# An Antibody Fv Against a DUF559 Protein, Design by Design

The target, a DUF559 domain-containing protein from Thermomonosporaceae: MGFPRPQTQVPAMGPRGERLYVDLGYEAFRVGLEYDGERHHTGRANRARDERRRRWLATEMGWEIIPVTKDFLARPVPYLEALLTALLQRGWNPDGTTMDHIATRLSRRRR

The starting antibody Fv, heavy chain then light: VH: QVQLQQPGSELVRPGASVKLSCKASGYTVTSYFTHWVKQRPGQGLEWIGNINASEGILNYNEKFKRKATLTVDTSSNTAYMELSSLTSEDSAVYFCTVKGTKYWGQGTSVTVSS VL: DVVMTQTPLSLPVSLGDQASISCRSSQSLVFFGVPAMLHWYLQKPGQSPKLLIYKVSNRFSGVPDRFSGSGSGTDFTLKISRVEAEDLGVYFCSQMFRGLVTFGGGTKLEIK

In silico complex, binder last:
Amino acid sequence: MGFPRPQTQVPAMGPRGERLYVDLGYEAFRVGLEYDGERHHTGRANRARDERRRRWLATEMGWEIIPVTKDFLARPVPYLEALLTALLQRGWNPDGTTMDHIATRLSRRRR
Amino acid sequence: QVQLQQPGSELVRPGASVKLSCKASGYTVTSYFTHWVKQRPGQGLEWIGNINASEGILNYNEKFKRKATLTVDTSSNTAYMELSSLTSEDSAVYFCTVKGTKYWGQGTSVTVSS
Amino acid sequence: DVVMTQTPLSLPVSLGDQASISCRSSQSLVFFGVPAMLHWYLQKPGQSPKLLIYKVSNRFSGVPDRFSGSGSGTDFTLKISRVEAEDLGVYFCSQMFRGLVTFGGGTKLEIK
Repeated sequence: MGFPRPQTQVPAMGPRGERLYVDLGYEAFRVGLEYDGERHHTGRANRARDERRRRWLATEMGWEIIPVTKDFLARPVPYLEALLTALLQRGWNPDGTTMDHIATRLSRRRR
Repeated sequence: QVQLQQPGSELVRPGASVKLSCKASGYTVTSYFTHWVKQRPGQGLEWIGNINASEGILNYNEKFKRKATLTVDTSSNTAYMELSSLTSEDSAVYFCTVKGTKYWGQGTSVTVSS
Repeated sequence: DVVMTQTPLSLPVSLGDQASISCRSSQSLVFFGVPAMLHWYLQKPGQSPKLLIYKVSNRFSGVPDRFSGSGSGTDFTLKISRVEAEDLGVYFCSQMFRGLVTFGGGTKLEIK
């Protein structure tokens, strides 16, 4: 698609020095994508734990984590636009050829 | 605890170069963009550039591309900025800043004096 | 290039007044649910800038709640509900886009 190659299970430091992991993302830019379990198969206590973990990653470790639902398969463009925005805001500076390729592919997928 | 340690002042001659240090503690310098900012007396903030050594990324303000060189030394956990061909216009305080410009060093006052 | 235009250049106040400072970007900074990387700083004489507000409206640790940030698109505002003597100094906004950072020109908050 023209985006940088992401890593899976990107490590980050937790509040006690333990290792946390971001599902998919870019360590250098502190941008990630994680499946958002809003469908509640794990209960409300687990959801609160996940929210606290993401808050720590955002406020203390500087991550921008884009929550991805199963809607991604049908409508990927909003998530890809959010990813592009986050990368550009955090220091990614692609050349014009790369930007043109991304813009073209996002435009096609909208149709 | 994030801290950025910079020397307080540097006195240099016109035409020379100076290498300013920014020693990081409480985090790994290669894991974040380190930014450098210039401020002349009584003036606003001028962004010089940034570096992320783990990704090999350098971004420069066009005004400073021929003036400043940004590097990182991972073994000492220190970011550096070298300013070349110094003139009186380079007399300023130079800050380093990290984590999306949330944490700042105390600044190095560079005086270019004949 | 994103240009940040900050107004006013000087803002004289009495202690206890409400103060409002504006930054305007030359391009929209608003995108699908991703907060703008728009930050506010206070710089006192002889000191480095201190972060007050990050990503438009989030107060940094230890910043009093009399400081608030708001805005979207191209227009962003820092408000101080009741100015105290420790709030005097120069305020800057900043943004980052495509690896480049720009600062507003600054607003000096000073006593009438």

Residues were numbered sequentially along each chain. The site on the target mixed nonpolar patches (Phe29, Met61, Leu84, Leu88) with charged residues of both signs: Glu27, Glu60, Glu64 and Glu81 against Arg30 and Arg90. A loop from Gly91 to Pro94 lined one edge.

The heavy chain covered Phe29, Ala28 and Arg30, using Tyr32 and Phe33 from CDR-H1 and Asn52, Glu55 and Ile57 from CDR-H2. The light chain covered the helix around Leu84 and Leu88. Its Lys55 formed a salt bridge with target Glu64, and its Arg98 reached the Pro94 loop.

The structures were models, and whether each swap helped or hurt binding was likewise computed, never tested at the bench. Each design was compared with the best so far, the template.

## 1. Light Phe97Tyr/Arg98Pro

This design paired two neighboring CDR-L3 swaps, Phe97Tyr and Arg98Pro, and it ranked lower than the template. In the template, Phe97 packed against target Leu88. Arg98 lay against Leu88 too, bonded to it backbone to backbone, and its side chain hydrogen-bonded to the backbone of Pro94. Neither new residue could be placed reliably. Proline has no charged side chain to replace arginine's, which may have contributed, but the two swaps were not separated. The template stayed.

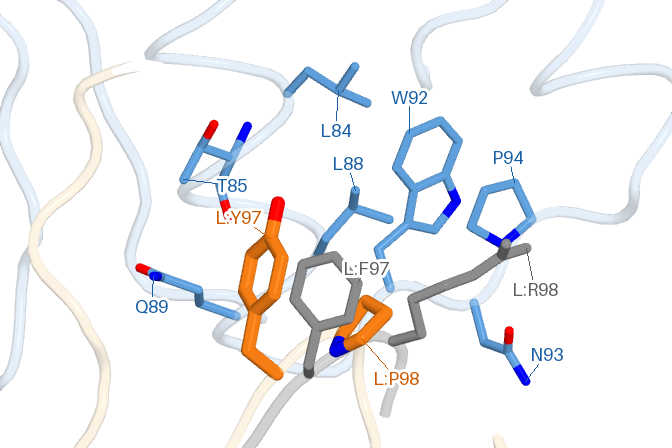
Light Phe97Tyr/Arg98Pro laid onto the earlier design's pose, with the old side chains gray, the new ones orange, and target residues including Leu88, Asn93 and Pro94 blue. In every panel, a dashed line is a polar contact in that particular model; the text counts only contacts that most of the models share.

## 2. Light Ala36Arg

Next came a single CDR-L1 swap, Ala36Arg, predicted to bind worse. Ala36 had only grazed target Gln89, so little direct contact was at stake. The model gave no dependable position for Arg36. A likely reason is bulk: a long, charged side chain had to fit where a very small one had been. The template was unchanged.

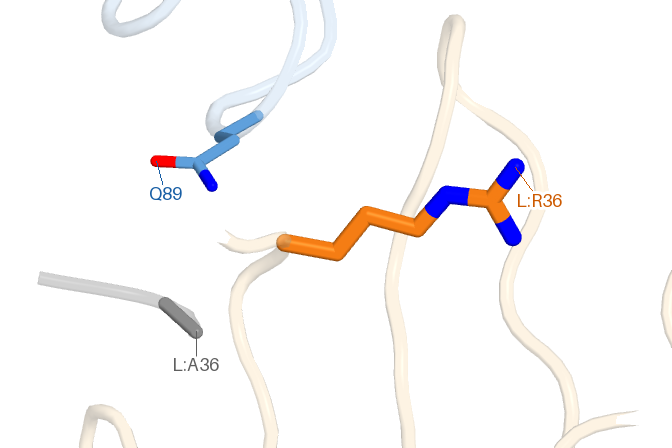
Light Ala36Arg beside target Gln89.

## 3. Heavy Glu55Asp

In CDR-H2, Glu55Asp kept the negative charge and shortened the side chain. The modelled interaction got weaker. Glu55 had packed against target Ala28, whereas Asp55 had no trustworthy placement. Since the charge was the same, the lost length is the natural suspect. Glu55 remained in the template.

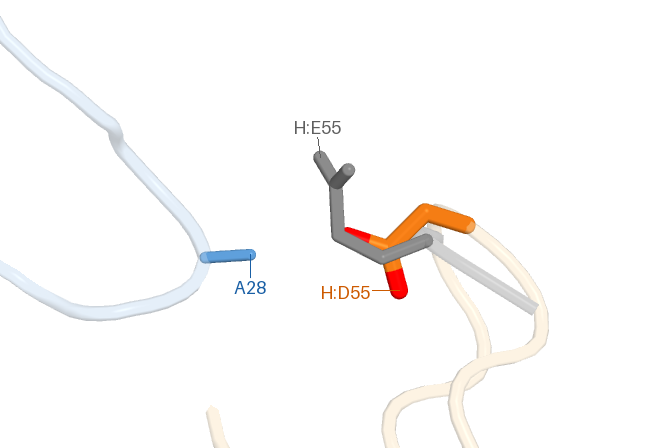
Heavy Glu55Asp laid onto the earlier design's pose, near target Ala28.

## 4. Light Arg98His

Arg98 now changed on its own, to histidine, and the result was a predicted loss. The arginine's contacts with target Leu88 and the backbone of Pro94 were the ones at risk, and His98 could not be positioned with confidence. Histidine is shorter and more weakly basic, so it was probably a poor stand-in. The template kept Arg98.

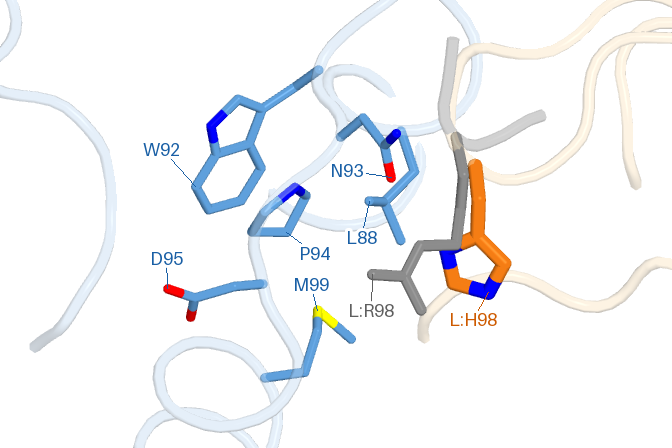
Light Arg98His laid onto the earlier design's pose, with target residues including Leu88, Asn93 and Pro94.

## 5. Light Arg98Trp

The same position then took a large aromatic residue, Arg98Trp, and this design underperformed the template in silico. The model did not settle on a place for Trp98, so its contacts cannot be read. Tryptophan offers size but not arginine's positive charge, and size alone apparently did not compensate. The template carried on as before.

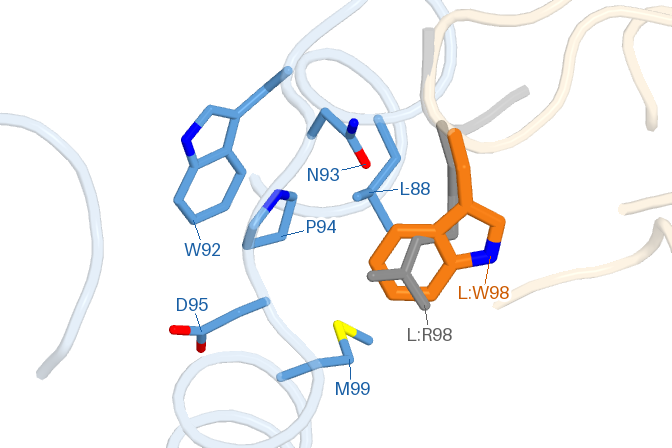
Light Arg98Trp with target residues including Leu88, Trp92 and Pro94.

## 6. Heavy Lys99Ile

Attention moved to CDR-H3 with a single swap, Lys99Ile. It ranked far higher and became the new template. Lys99 had made no steady contact with the target. Ile99 made a backbone hydrogen bond to target Arg30, and nearby heavy-chain residues gained contacts: Val2 packed on Met13, while Thr101 and Tyr103 packed on Met61. Removing a positive charge near Arg30 may have eased repulsion there.

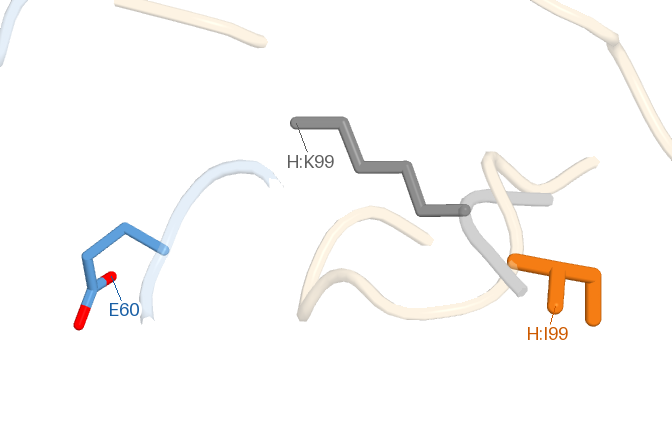
Heavy Lys99Ile near target Glu60.

## 7. Heavy Tyr32Val/Asn52Phe

This design joined Tyr32Val in CDR-H1 to Asn52Phe in CDR-H2, and it was predicted to bind far worse. In the template, Tyr32 packed across target Glu27, Arg30 and Met61, while Asn52 just brushed Ala28. Neither replacement had a reliable position. Valine is much smaller than tyrosine and lacks its ring, a plausible source of loss, though Phe52 could share the blame. Both swaps were dropped.

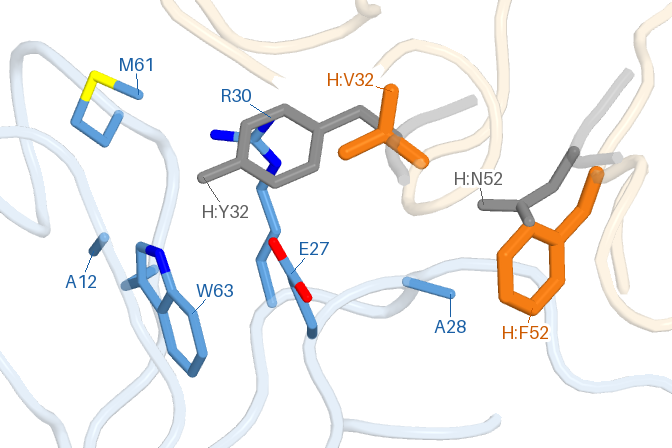
Heavy Tyr32Val/Asn52Phe with target residues including Glu27, Arg30 and Met61.

## 8. Light Phe97Leu/Arg98Phe

Back in CDR-L3, Phe97Leu and Arg98Phe were tried together, and the pair ranked lower. Leu97 only skimmed target Leu88 and Gln89. Phe98 kept the backbone bond and packing at Leu88 but lost the arginine's hydrogen bonds to Asn93 and the backbone of Pro94. Phenylalanine cannot make such side-chain bonds, which probably mattered. Contacts from heavy Tyr103 and light Phe31 also disappeared. The template stood.

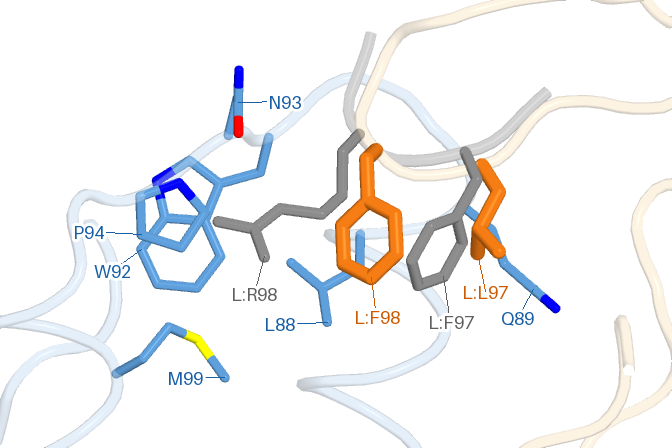
Light Phe97Leu/Arg98Phe with target residues including Leu88, Asn93 and Pro94.

## 9. Light Phe97Ser/Gly99Tyr

Here Phe97Ser was combined with Gly99Tyr, and the modelled interaction became far weaker. Phe97 had packed on target Leu88, and Gly99 had sat lightly against Leu88 and Gly91. Neither Ser97 nor Tyr99 was placed with any certainty. Serine is small and polar, a weak match for nonpolar Leu88, but the bulky Tyr99 may have done as much harm. The template did not move.

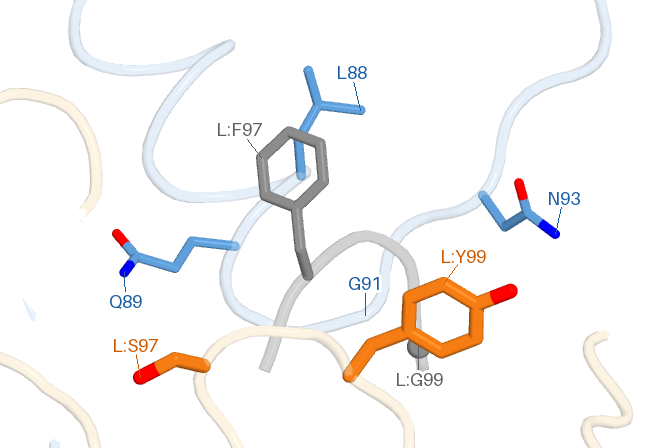
Light Phe97Ser/Gly99Tyr with target Leu88, Gln89, Gly91 and Asn93.

## 10. Light Phe60Tyr/Arg98Gln

Phe60Tyr in CDR-L2 came with Arg98Gln in CDR-L3. The outcome was a predicted loss. Tyr60 still packed on target Thr59 and Glu60 and even added a hydrogen bond to Glu60. Gln98 held on to Leu88 but gave up its contacts with Asn93 and Pro94, perhaps because it is shorter and uncharged. Light Phe31 also lost packing on Leu84 and Leu88. Neither swap was kept.

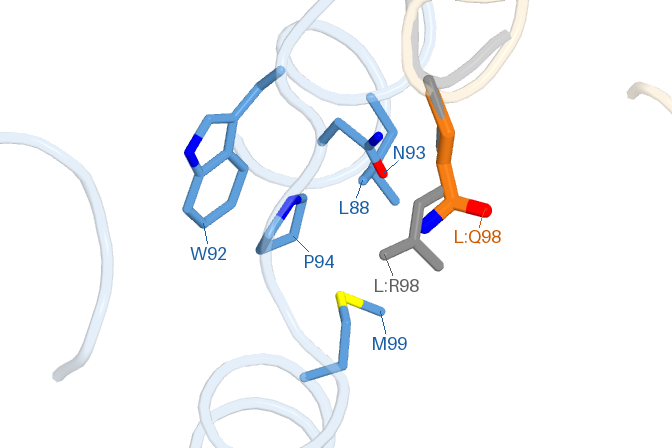
Light Arg98Gln with target residues including Leu88, Asn93 and Pro94.

## 11. Light Phe32Glu/Pro35Tyr

Two CDR-L1 swaps, Phe32Glu and Pro35Tyr, made a design that was predicted to bind worse. Phe32 had packed on target Glu81 and Leu84; Glu32 instead placed a negative charge close to Glu81, and repulsion probably hurt. Tyr35 preserved the backbone hydrogen bond to Gln89, although its own effect was not isolated. Heavy Val2 and Tyr103 lost their methionine contacts. The template remained in place.

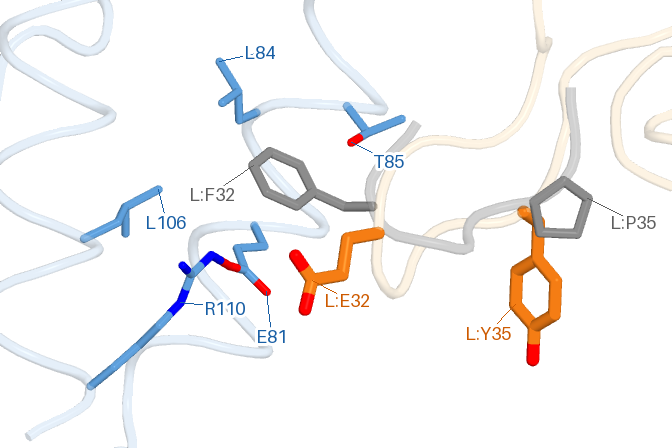
Light Phe32Glu/Pro35Tyr with target residues including Glu81, Leu84 and Thr85.

## 12. Heavy Asn52Gln/Gly100Phe

Asn52Gln in CDR-H2 and Gly100Phe in CDR-H3 went in together, and this design outperformed the template in silico, replacing it. Gln52 packed on target Ala28, which Asn52 had hardly met. Phe100 packed on Arg30, Gly62 and Arg90. Ile99 now packed on Arg30 and Met61, though it lost its backbone bond to Arg30. Larger side chains at both positions may have covered more of the target; their shares are unknown.

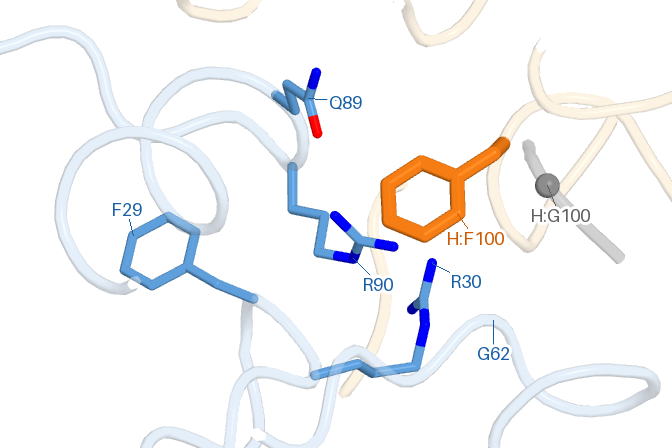
Heavy Gly100Phe with target residues including Arg30, Gly62 and Arg90.

## 13. Heavy Tyr32Glu/Light Val34Ile

One swap fell on each chain, heavy Tyr32Glu and light Val34Ile, and the design ranked lower. Glu32 formed a salt bridge with target Arg30 but lost the tyrosine's packing on Met61. Ile34 kept Thr85 and added Ala82. The new charge pair probably did not repay the lost aromatic packing. Heavy Ile99 and Tyr103 also lost contacts, so the template kept Tyr32 and Val34.

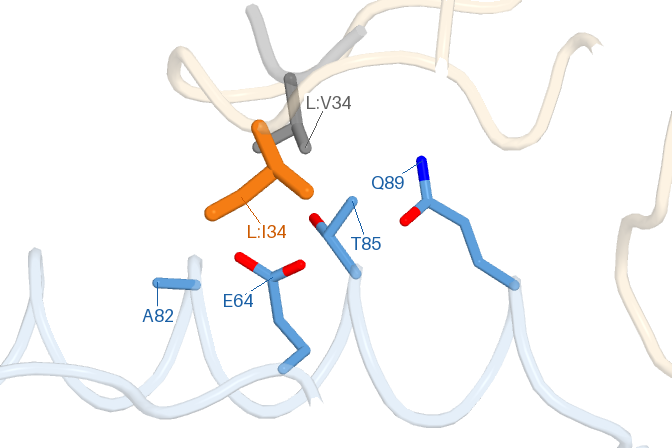
Light Val34Ile with target Glu64, Ala82, Thr85 and Gln89.

## 14. Light Phe31Met/Val34Leu

Phe31Met and Val34Leu changed two nonpolar CDR-L1 residues into other nonpolar ones. The modelled interaction got stronger, and both swaps entered the template. Met31 still packed on target Leu84 and Leu88 but let go of Thr85. Leu34 covered Ala82 as well as Thr85, and light Phe32 gained Leu84. Leucine's extra size may have helped, but packing was also lost elsewhere, and the pair was never split.

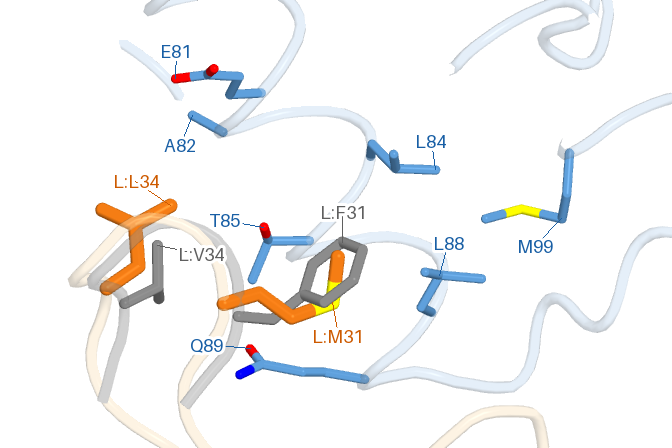
Light Phe31Met/Val34Leu with target residues including Ala82, Leu84, Thr85 and Leu88.

## 15. Light Met37Gln/Phe60Lys

Met37Gln and Phe60Lys each exchanged a nonpolar light-chain residue for a polar or charged one, and the result was a predicted loss. On paper the contacts looked respectable: Gln37 kept Gln89 and hydrogen-bonded to target Arg90, while Lys60 formed a salt bridge with Glu60. The listed contacts do not explain the lower rank. The template retained Met37 and Phe60.

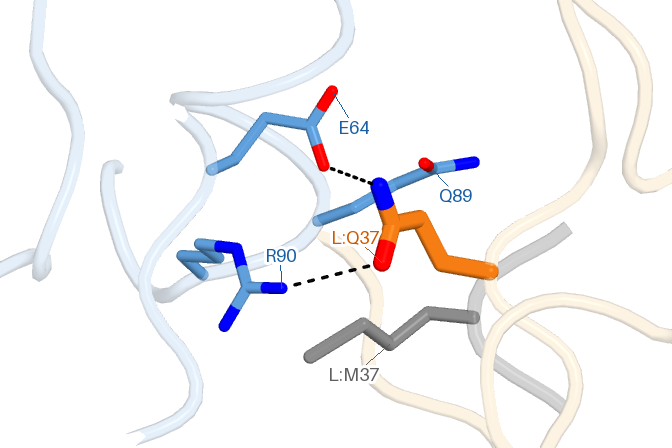
Light Met37Gln with target Glu64, Gln89 and Arg90.

## 16. Light Phe60Tyr/Arg98Pro

Phe60Tyr returned, this time beside Arg98Pro, and the design ranked far lower. Tyr60 touched target Thr59 and Glu60 only lightly. Pro98 made slight contact with Leu88 and lost every hydrogen bond that Arg98 had made to Leu88, Asn93 and Pro94. Losing the arginine's charged side chain probably contributed, though the pair leaves the shares open. The template was not replaced.

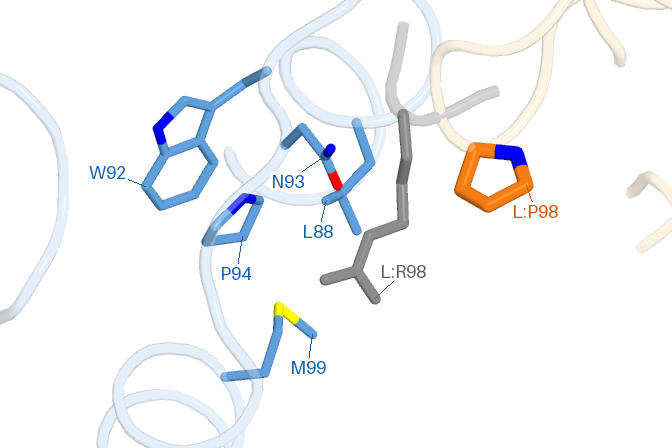
Light Arg98Pro with target residues including Leu88, Asn93 and Pro94.

## The best design

The overall best was the design from section 14. It carried heavy Asn52Gln, Lys99Ile and Gly100Phe with light Phe31Met and Val34Leu, and it was predicted to bind far better than the start.

The final antibody Fv, heavy chain then light: VH: QVQLQQPGSELVRPGASVKLSCKASGYTVTSYFTHWVKQRPGQGLEWIGNIQASEGILNYNEKFKRKATLTVDTSSNTAYMELSSLTSEDSAVYFCTVIFTKYWGQGTSVTVSS VL: DVVMTQTPLSLPVSLGDQASISCRSSQSLVMFGLPAMLHWYLQKPGQSPKLLIYKVSNRFSGVPDRFSGSGSGTDFTLKISRVEAEDLGVYFCSQMFRGLVTFGGGTKLEIK

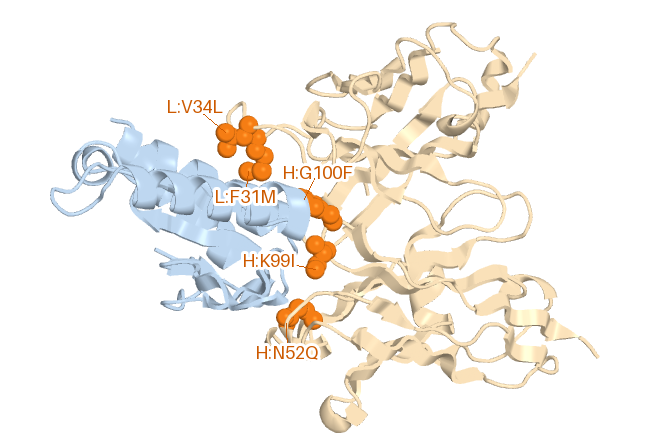
The whole final complex, with the target pale blue, the antibody pale orange, and the side chains that differ from the start as orange spheres.

## What this target wants from a binder

The predictions favored a long, positively charged arginine at light position 98, beside target Leu88, Asn93 and Pro94. All six designs that replaced it ranked lower, and histidine and tryptophan did so as single swaps. Next door, they favored keeping light Phe97 against Leu88, though its replacements always came with a second swap.

At heavy position 99, near target Arg30 and Met61, they favored nonpolar isoleucine over lysine; this was the clearest single gain. Phe100 and Gln52 beside it were supported only as a pair. Heavy Tyr32 looked worth keeping for its aromatic packing near Arg30, since both valine and glutamate came with losses, each in company. Heavy Glu55 suited Ala28 better than the shorter aspartate did.

Along the helix at Ala82, Leu84, Thr85 and Leu88, the predictions favored nonpolar light-chain residues, with Met31 and Leu34 supported together. They advised against a negative charge at light position 32, near Glu81, and against bulk at light position 36. Light Met37 and Phe60 were best left alone: new polar contacts there did not bring a predicted gain, although no swap at either was tested by itself.